# A nanobody against an ACT domain-containing protein from Sphingomonadaceae

Target sequence: MSNAVTLRVEAEGSAGLLCRLIGLLAQRDLDIPALEVRSWREGVSEITIMIEGADADAIDIIAARMQRFIGVLTVRKEGL

Starting nanobody, numbered sequentially along the chain: QVQLVESGGGLVQAGGSLRLSCAASGSTSGIIKMGWYRQAPGKQREVVATSFSPDDTQYADSVKGRFTISRDNDKNTVDLQMNNLKPEDTADYYCRAMLRLNRVDTDSYWGQGTQVTVSS

Folding the sequences together gives this model.
């Protein structure tokens, strides 16, 4: 059974940071059916990442790793 | 609720040193990361240094080797030792704390800032 989970990340507007965030998902070979970046030019970007194929434990690990990046301000799981 | 109060800002000559301090109060048992950010006139706020734990610190490239972040979890403080200051370090400096709300979710709080001016 596949699960779709959306993470909302507030982070500094850096392409390198965005690359590192997506890299955590790529390392686990996860599908990313949707990705949105908003407010780039305002210094703090809102990055919304839809993730398929990860269970709850994997999502917890991914979120914890995102929280450690220097430019990450918040991590939130969307919705349900 | 967490309140952050910065102190230690001021005017200093280039090449000098200054130490900023930030104290957290209120419901502090959830703080997982503290850090310093700065905003120079006409520029966007940028990260300077963060401490995820006393042994896990990270720095912006522009301050590596000159600035040192240190965190005291018992006092809920984070300090920024700034050495060899340059005029481009002039900015408002802000403390930030990231709190864990649950297994995934976090929130964060900002201090009101302290001004650092480096004259040549």
């Amino acid at each position: 059974m596949s699960n779709a989970v959306t993470l909302r990340v507030e982070a500094e507007g850096s392409a390198g940071l965005l690359c590192r965030l997506i890299g955590l998902l790529a390392q686990r070979d996860l599908d990313i059916p949707a990705l949105e970046v908003r407010s780039w030019r305002e210094g703090v970007s809102e990055i919304t990442i839809m993730i398929e194929g990860a269970d709850a434990d994997a999502i917890d690990i991914i979120a914890a790793r995102m929280q450690r990046f220097i430019g990450v301000l918040t991590v939130r799981k969307e919705g349900l | 609720q967490v309140q952050l109060v910065e102190s230690g800002g001021g005017l200093v000559q280039a090449g000098g040193s200054l130490r900023l301090s930030c104290a957290a109060s209120g419901s502090t048992s959830g703080i997982i990361k503290m850090g310093w950010y700065r905003q120079a006139p006409g520029k966007q706020r940028e990260v300077v240094a963060t401490s995820f734990s006393p042994d896990d610190t990270q720095y912006a490239d522009s301050v590596k080797g000159r600035f040192t972040i240190s965190r005291d979890n018992d006092k809920n403080t984070v300090d920024l030792q700034m050495n060899n200051l340059k005029p481009e370090d002039t900015a408002d400096y802000y403390c930030r704390a990231m709190l864990r709300l649950n297994r995934v979710d976090t929130d964060s709080y900002w201090g009101q800032g302290t001004q650092v001016t480096v004259s040549s």

All structures and binding outcomes here were computer predictions, not measurements.

## 1. T50D

The binder's T50, in CDR2, rested against the target's loop residue I70. As a result of T50D, predicted affinity rose sharply, and this design became the incumbent.

The aspartate kept that contact and added a hydrogen bond to the target's G71 backbone, probably anchoring the loop. The binder's V47 also reached target E12 and G71, while its R100 lost a hydrogen bond to target Q67.

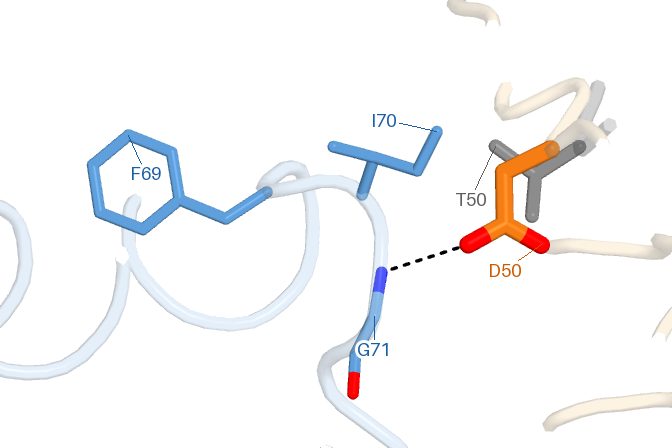
T50D beside target F69, I70 and G71, with the old side chain gray, the new one orange and target residues blue. In every panel, a dashed line is a polar contact in that particular model; only those that persist from model to model count as bonds in the text.

## 2. V104M and S108N

In CDR3, V104 touched the target's D60, A63 and K77 and hydrogen-bonded through its backbone to Q67. The binder's S108 bonded to the target's L73 backbone. In predicted binding, V104M with S108N was inferior to the incumbent.

Methionine retained only the K77 contact, and asparagine touched L73 without the hydrogen bond. Either loss could have been responsible.

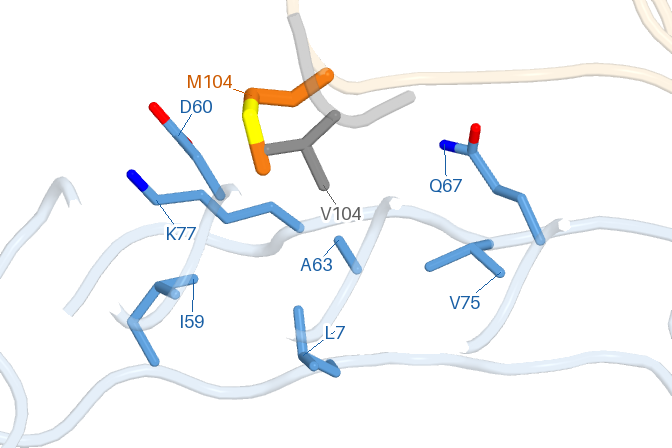
V104M near target D60, A63, Q67 and K77.

## 3. F52N

The binder's F52, in CDR2, lay against the target's helix residues Q67 and R68. On inspection, F52N left modelled binding about unchanged and was not retained.

Asparagine touched R68 and hydrogen-bonded to its backbone, and the binder's R100 regained its bond to Q67. Polar contacts apparently compensated for the missing ring.

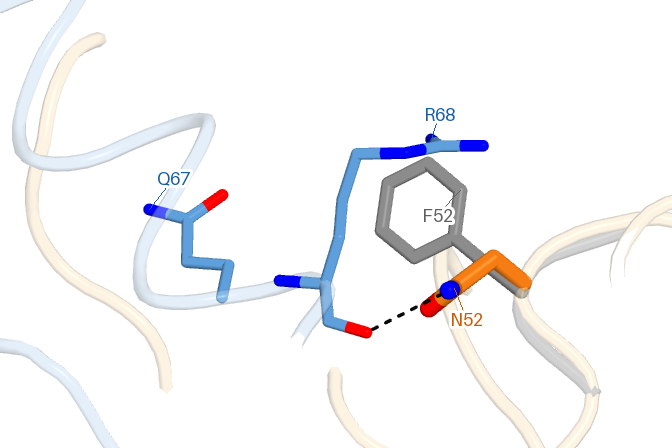
F52N beside target Q67 and R68.

## 4. V104Y and T106I

The binder's V104 sat among target D60, A63 and K77. Its T106 touched target Q67 and hydrogen-bonded along the strand at V75 and R76. When it came to V104Y with T106I, predicted binding became much worse.

No reliable pose emerged. Tyrosine may have been too bulky, and isoleucine lacked the hydroxyl that had bonded to V75, but these effects could not be separated.

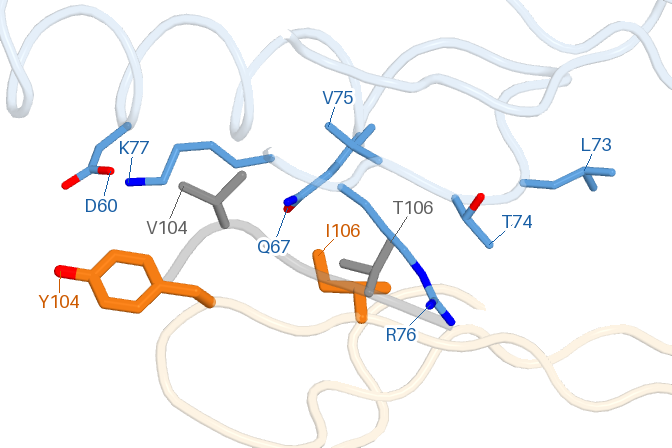
V104Y and T106I overlaid on the earlier pose, near target D60, Q67 and V75–K77.

## 5. R100L

The binder's R100, in CDR3, only grazed the target's Q67. After R100L, computed affinity held, and the incumbent stayed.

Leucine was equally peripheral, suggesting that the arginine's charge contributed little.

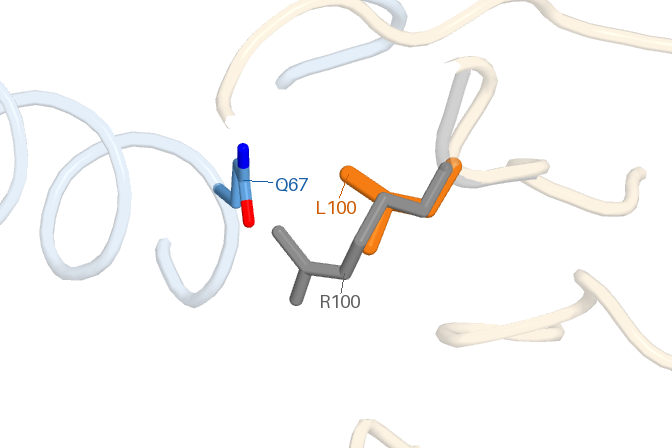
R100L near target Q67.

## 6. D105L

The binder's D105 leaned on the target's R76 and hydrogen-bonded to the K77 backbone. As a binder, the D105L design was predicted to be far inferior to the incumbent.

It could not be placed with confidence. Leucine removed a hydrogen-bond acceptor and a negative charge beside two basic residues, a plausible cause.

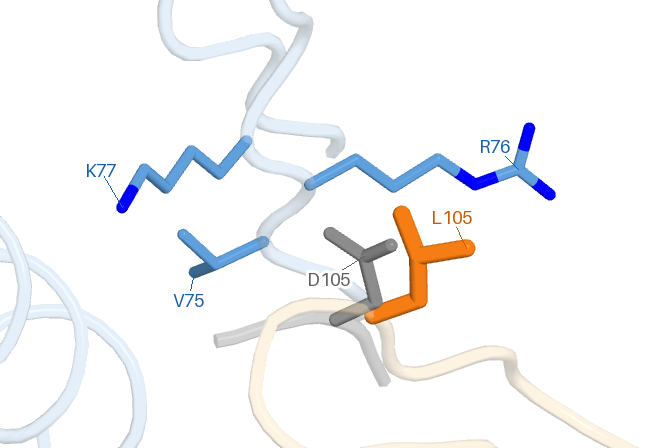
D105L beside target V75, R76 and K77.

## 7. F52R and V104D

The binder's F52 contacted target Q67 and R68, and its V104 contacted D60, A63 and K77. Together, F52R and V104D severely impaired modelled binding.

The pose became uncertain. Each mutation potentially brought like charges together, arginine near the target's R68 and aspartate near its D60, so either might have repelled the target.

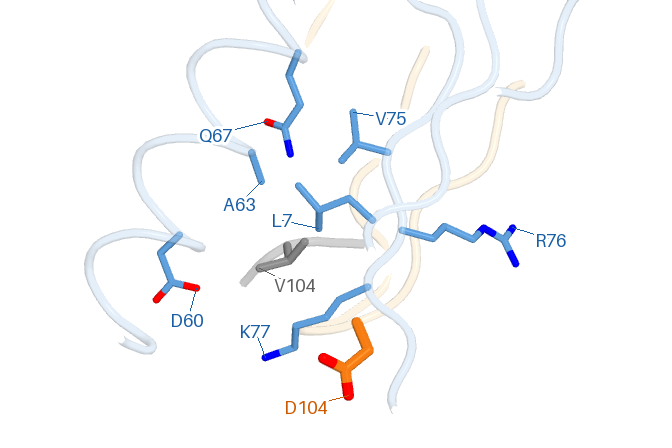
V104D overlaid on the earlier pose, near target D60, A63 and K77.

## 8. V104I and S108A

The binder's V104 lay between the target's helix and K77, while its S108 bonded to the target's L73 backbone. With V104I and S108A, predicted binding got better, and both passed into the new incumbent.

Isoleucine kept the target contacts at D60, Q67 and K77 but not A63. Alanine rested on L73, and the binder's Y37 gained a hydrogen bond to the target's G71 backbone. Modest nonpolar side chains seemed to suit both sites, though neither mutation was tested alone.

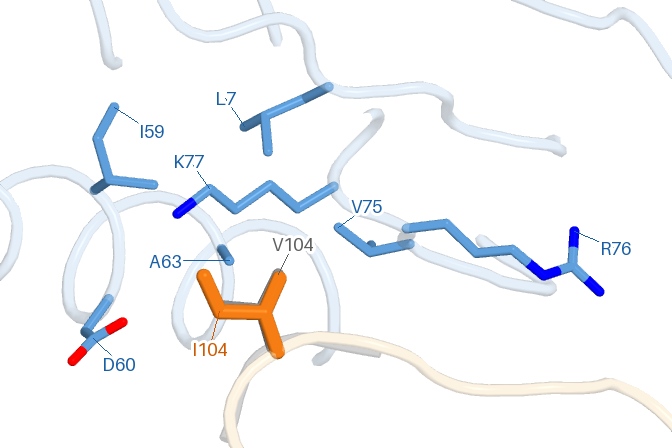
V104I near target I59, D60, A63 and K77.

## 9. A108F

The binder's A108 sat against the target's L73. As a result of A108F, predicted affinity decreased, so alanine remained.

Phenylalanine reached both L73 and the neighboring T74. The wider contact did not explain the decline, though the ring may have been awkward to accommodate.

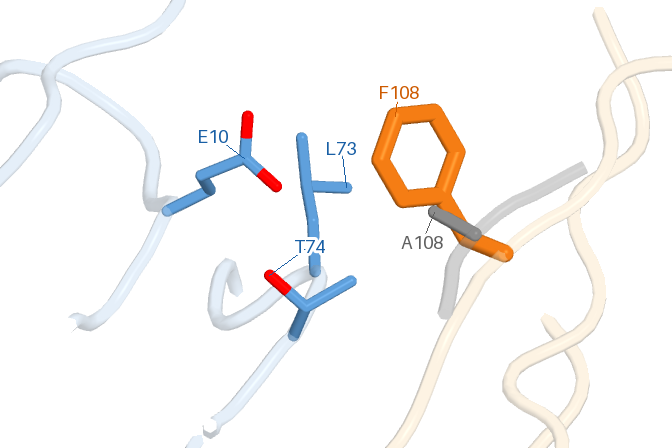
A108F near target E10, L73 and T74.

## 10. F52Y

The binder's F52 still lay on target Q67 and R68. In modelled binding, F52Y was on par with the incumbent and was not adopted.

Tyrosine made the same contacts, and its hydroxyl apparently found no useful partner.

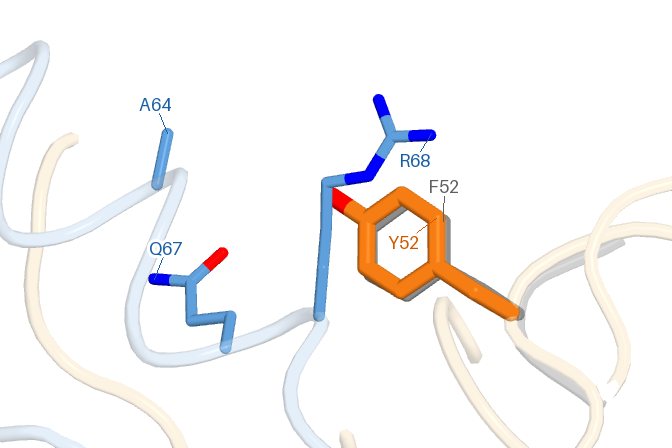
F52Y near target A64, Q67 and R68.

## 11. K33S and R96L

In CDR1, K33 hydrogen-bonded to the target backbone at Q67, F69 and V72. In CDR3, R96 touched the target's L73. The combination of K33S and R96L greatly weakened predicted binding.

No dependable pose was found. Serine was probably too short to replace an ammonium group held among backbone carbonyls at the helix end, although R96L may have shared the blame.

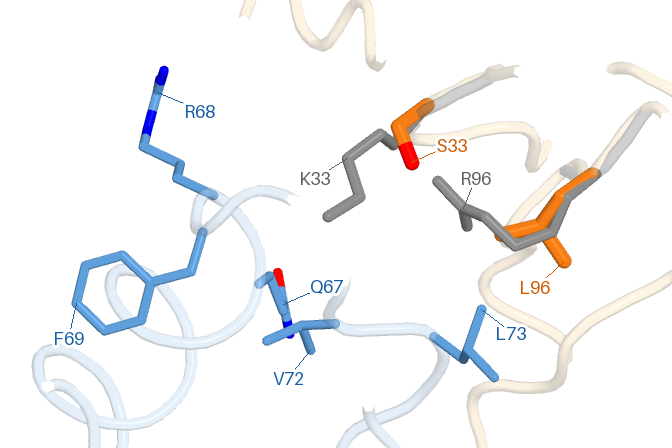
K33S and R96L overlaid on the earlier pose, near target Q67, F69, V72 and L73.

## 12. R100H

In the current incumbent, the binder's R100 hydrogen-bonded to the target's Q67. When it came to R100H, computed binding got worse, and the mutation was dropped.

Histidine only brushed Q67, and hydrogen bonds from binder Y37 and V47 to target G71 and E12 disappeared. Since leucine had been tolerated here earlier, a broader shift in fit seemed likelier than a need for arginine.

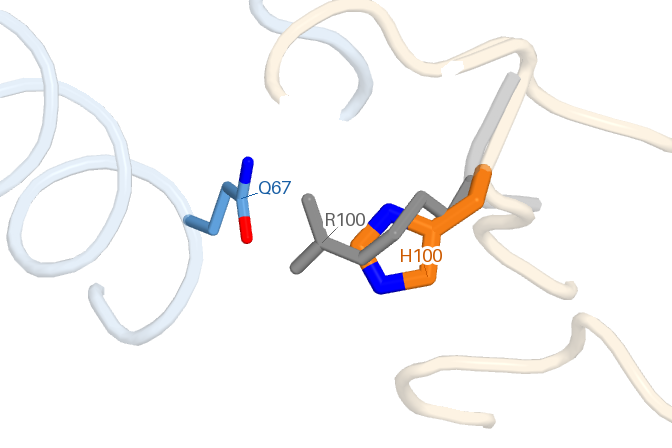
R100H near target Q67.

## 13. M98R and A108K

In CDR3, M98 nestled against the target's Q67, V72 and L73, and A108 also met L73. After M98R and A108K, predicted affinity fell steeply.

The complex had no trustworthy pose. Two long, positively charged side chains probably suited this largely nonpolar patch poorly, but their separate costs were unknown.

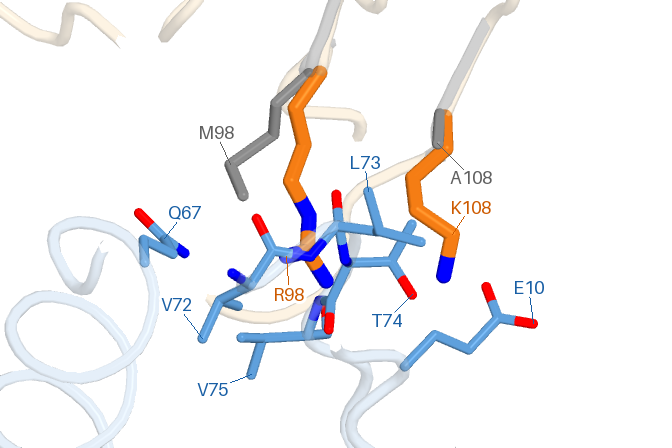
M98R and A108K overlaid on the earlier pose, near target Q67, V72 and L73.

## 14. F52N and R96Q

The binder's F52 touched target Q67 and R68, and its R96 touched L73. In predicted binding, F52N with R96Q was superior to the incumbent and replaced it.

Asparagine again bonded to the R68 backbone and glutamine kept the L73 contact, while the bond between binder Y37 and target G71 was lost. F52N alone had been neutral in an earlier background, hinting that removing a charge beside L73 helped, but R96Q was never isolated.

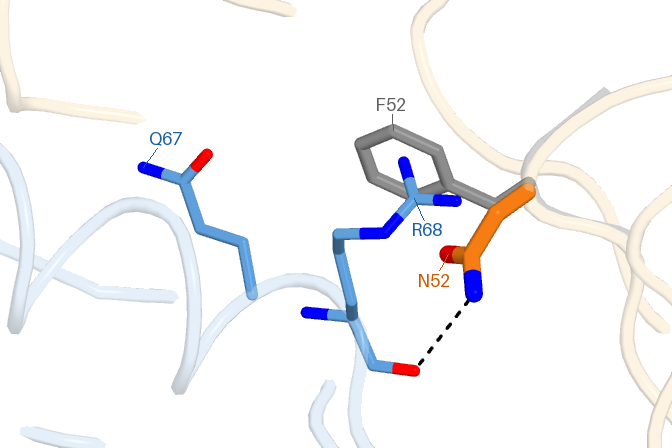
F52N beside target Q67 and R68.

## 15. L101N and I104L

The binder's L101 had no stable target contact, while its I104 touched target K77 and bonded through its backbone to Q67. Together, L101N and I104L greatly impaired modelled binding.

Neither new residue steadily engaged the target, and the binder's Q39 and R45 lost hold of target E42. Leucine's different branching may have unseated CDR3, or L101N may have altered the loop's shape.

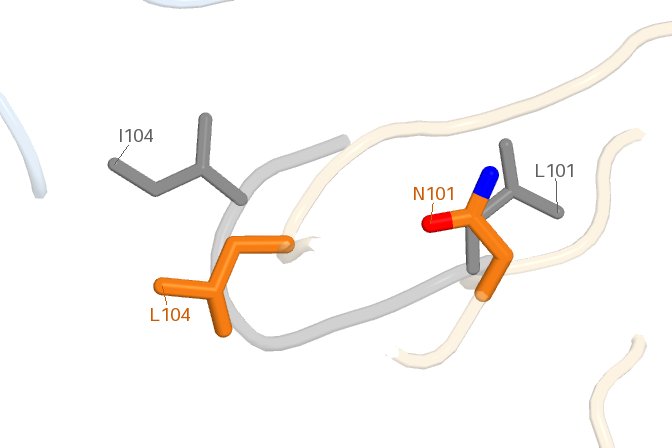
I104L and L101N, with the old binder overlaid on the new pose and no target residue near enough to draw.

## 16. M98V

The binder's M98 contacted target Q67, V72 and L73. With M98V, predicted binding stayed about where it was, and the incumbent stood.

The shorter valine scarcely reached those residues, and the binder's Q39 and R45 lost target E42. New contacts to Q67 from binder I32 and T106 may have compensated.

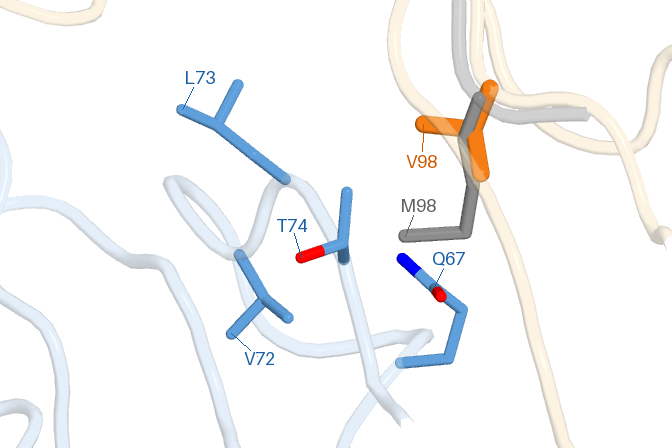
M98V near target Q67, V72, L73 and T74.

## What the target favored

Design 14 was best overall, carrying T50D, F52N, R96Q, V104I and S108A. It had a confidently modelled interface and was predicted to bind far better than the starting nanobody.

Final sequence: QVQLVESGGGLVQAGGSLRLSCAASGSTSGIIKMGWYRQAPGKQREVVADSNSPDDTQYADSVKGRFTISRDNDKNTVDLQMNNLKPEDTADYYCQAMLRLNRIDTDAYWGQGTQVTVSS

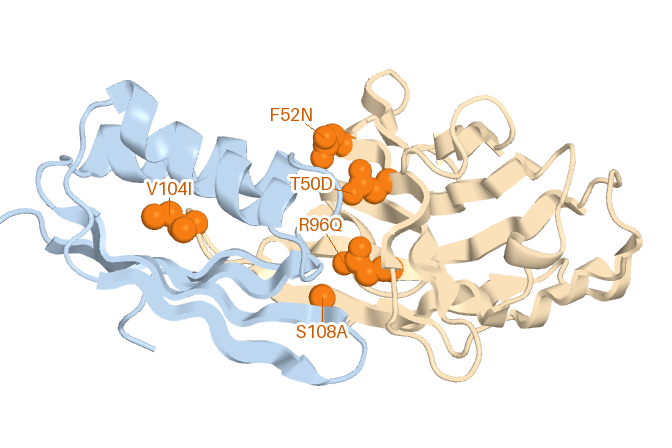
The final complex, with the target pale blue, the binder pale orange and mutated side chains as orange spheres.

The predictions favored polar partners for the target's backbone from Q67 to V72: the binder's K33 and especially D50, the only mutation to give a gain on its own. Binder position 52 accepted an aromatic ring or asparagine, while D56 paired with target R68.

Along the target's V75–K77 strand, the favored CDR3 had valine or isoleucine at 104, aspartate at 105 and threonine at 106, flanked by salt bridges from R103 to target D60 and from D107 to target R76. Around target L73, the best design was uncharged, with glutamine at 96, alanine at 108 and methionine at 98, where valine also served.

The predictions argued against leucine at binder position 105, histidine at 100 and phenylalanine at 108. Less certainly, because the mutations came in pairs, they discouraged shortening K33, replacing T106, adding positive charge near the target's L73, or putting anything but a β-branched aliphatic residue at 104.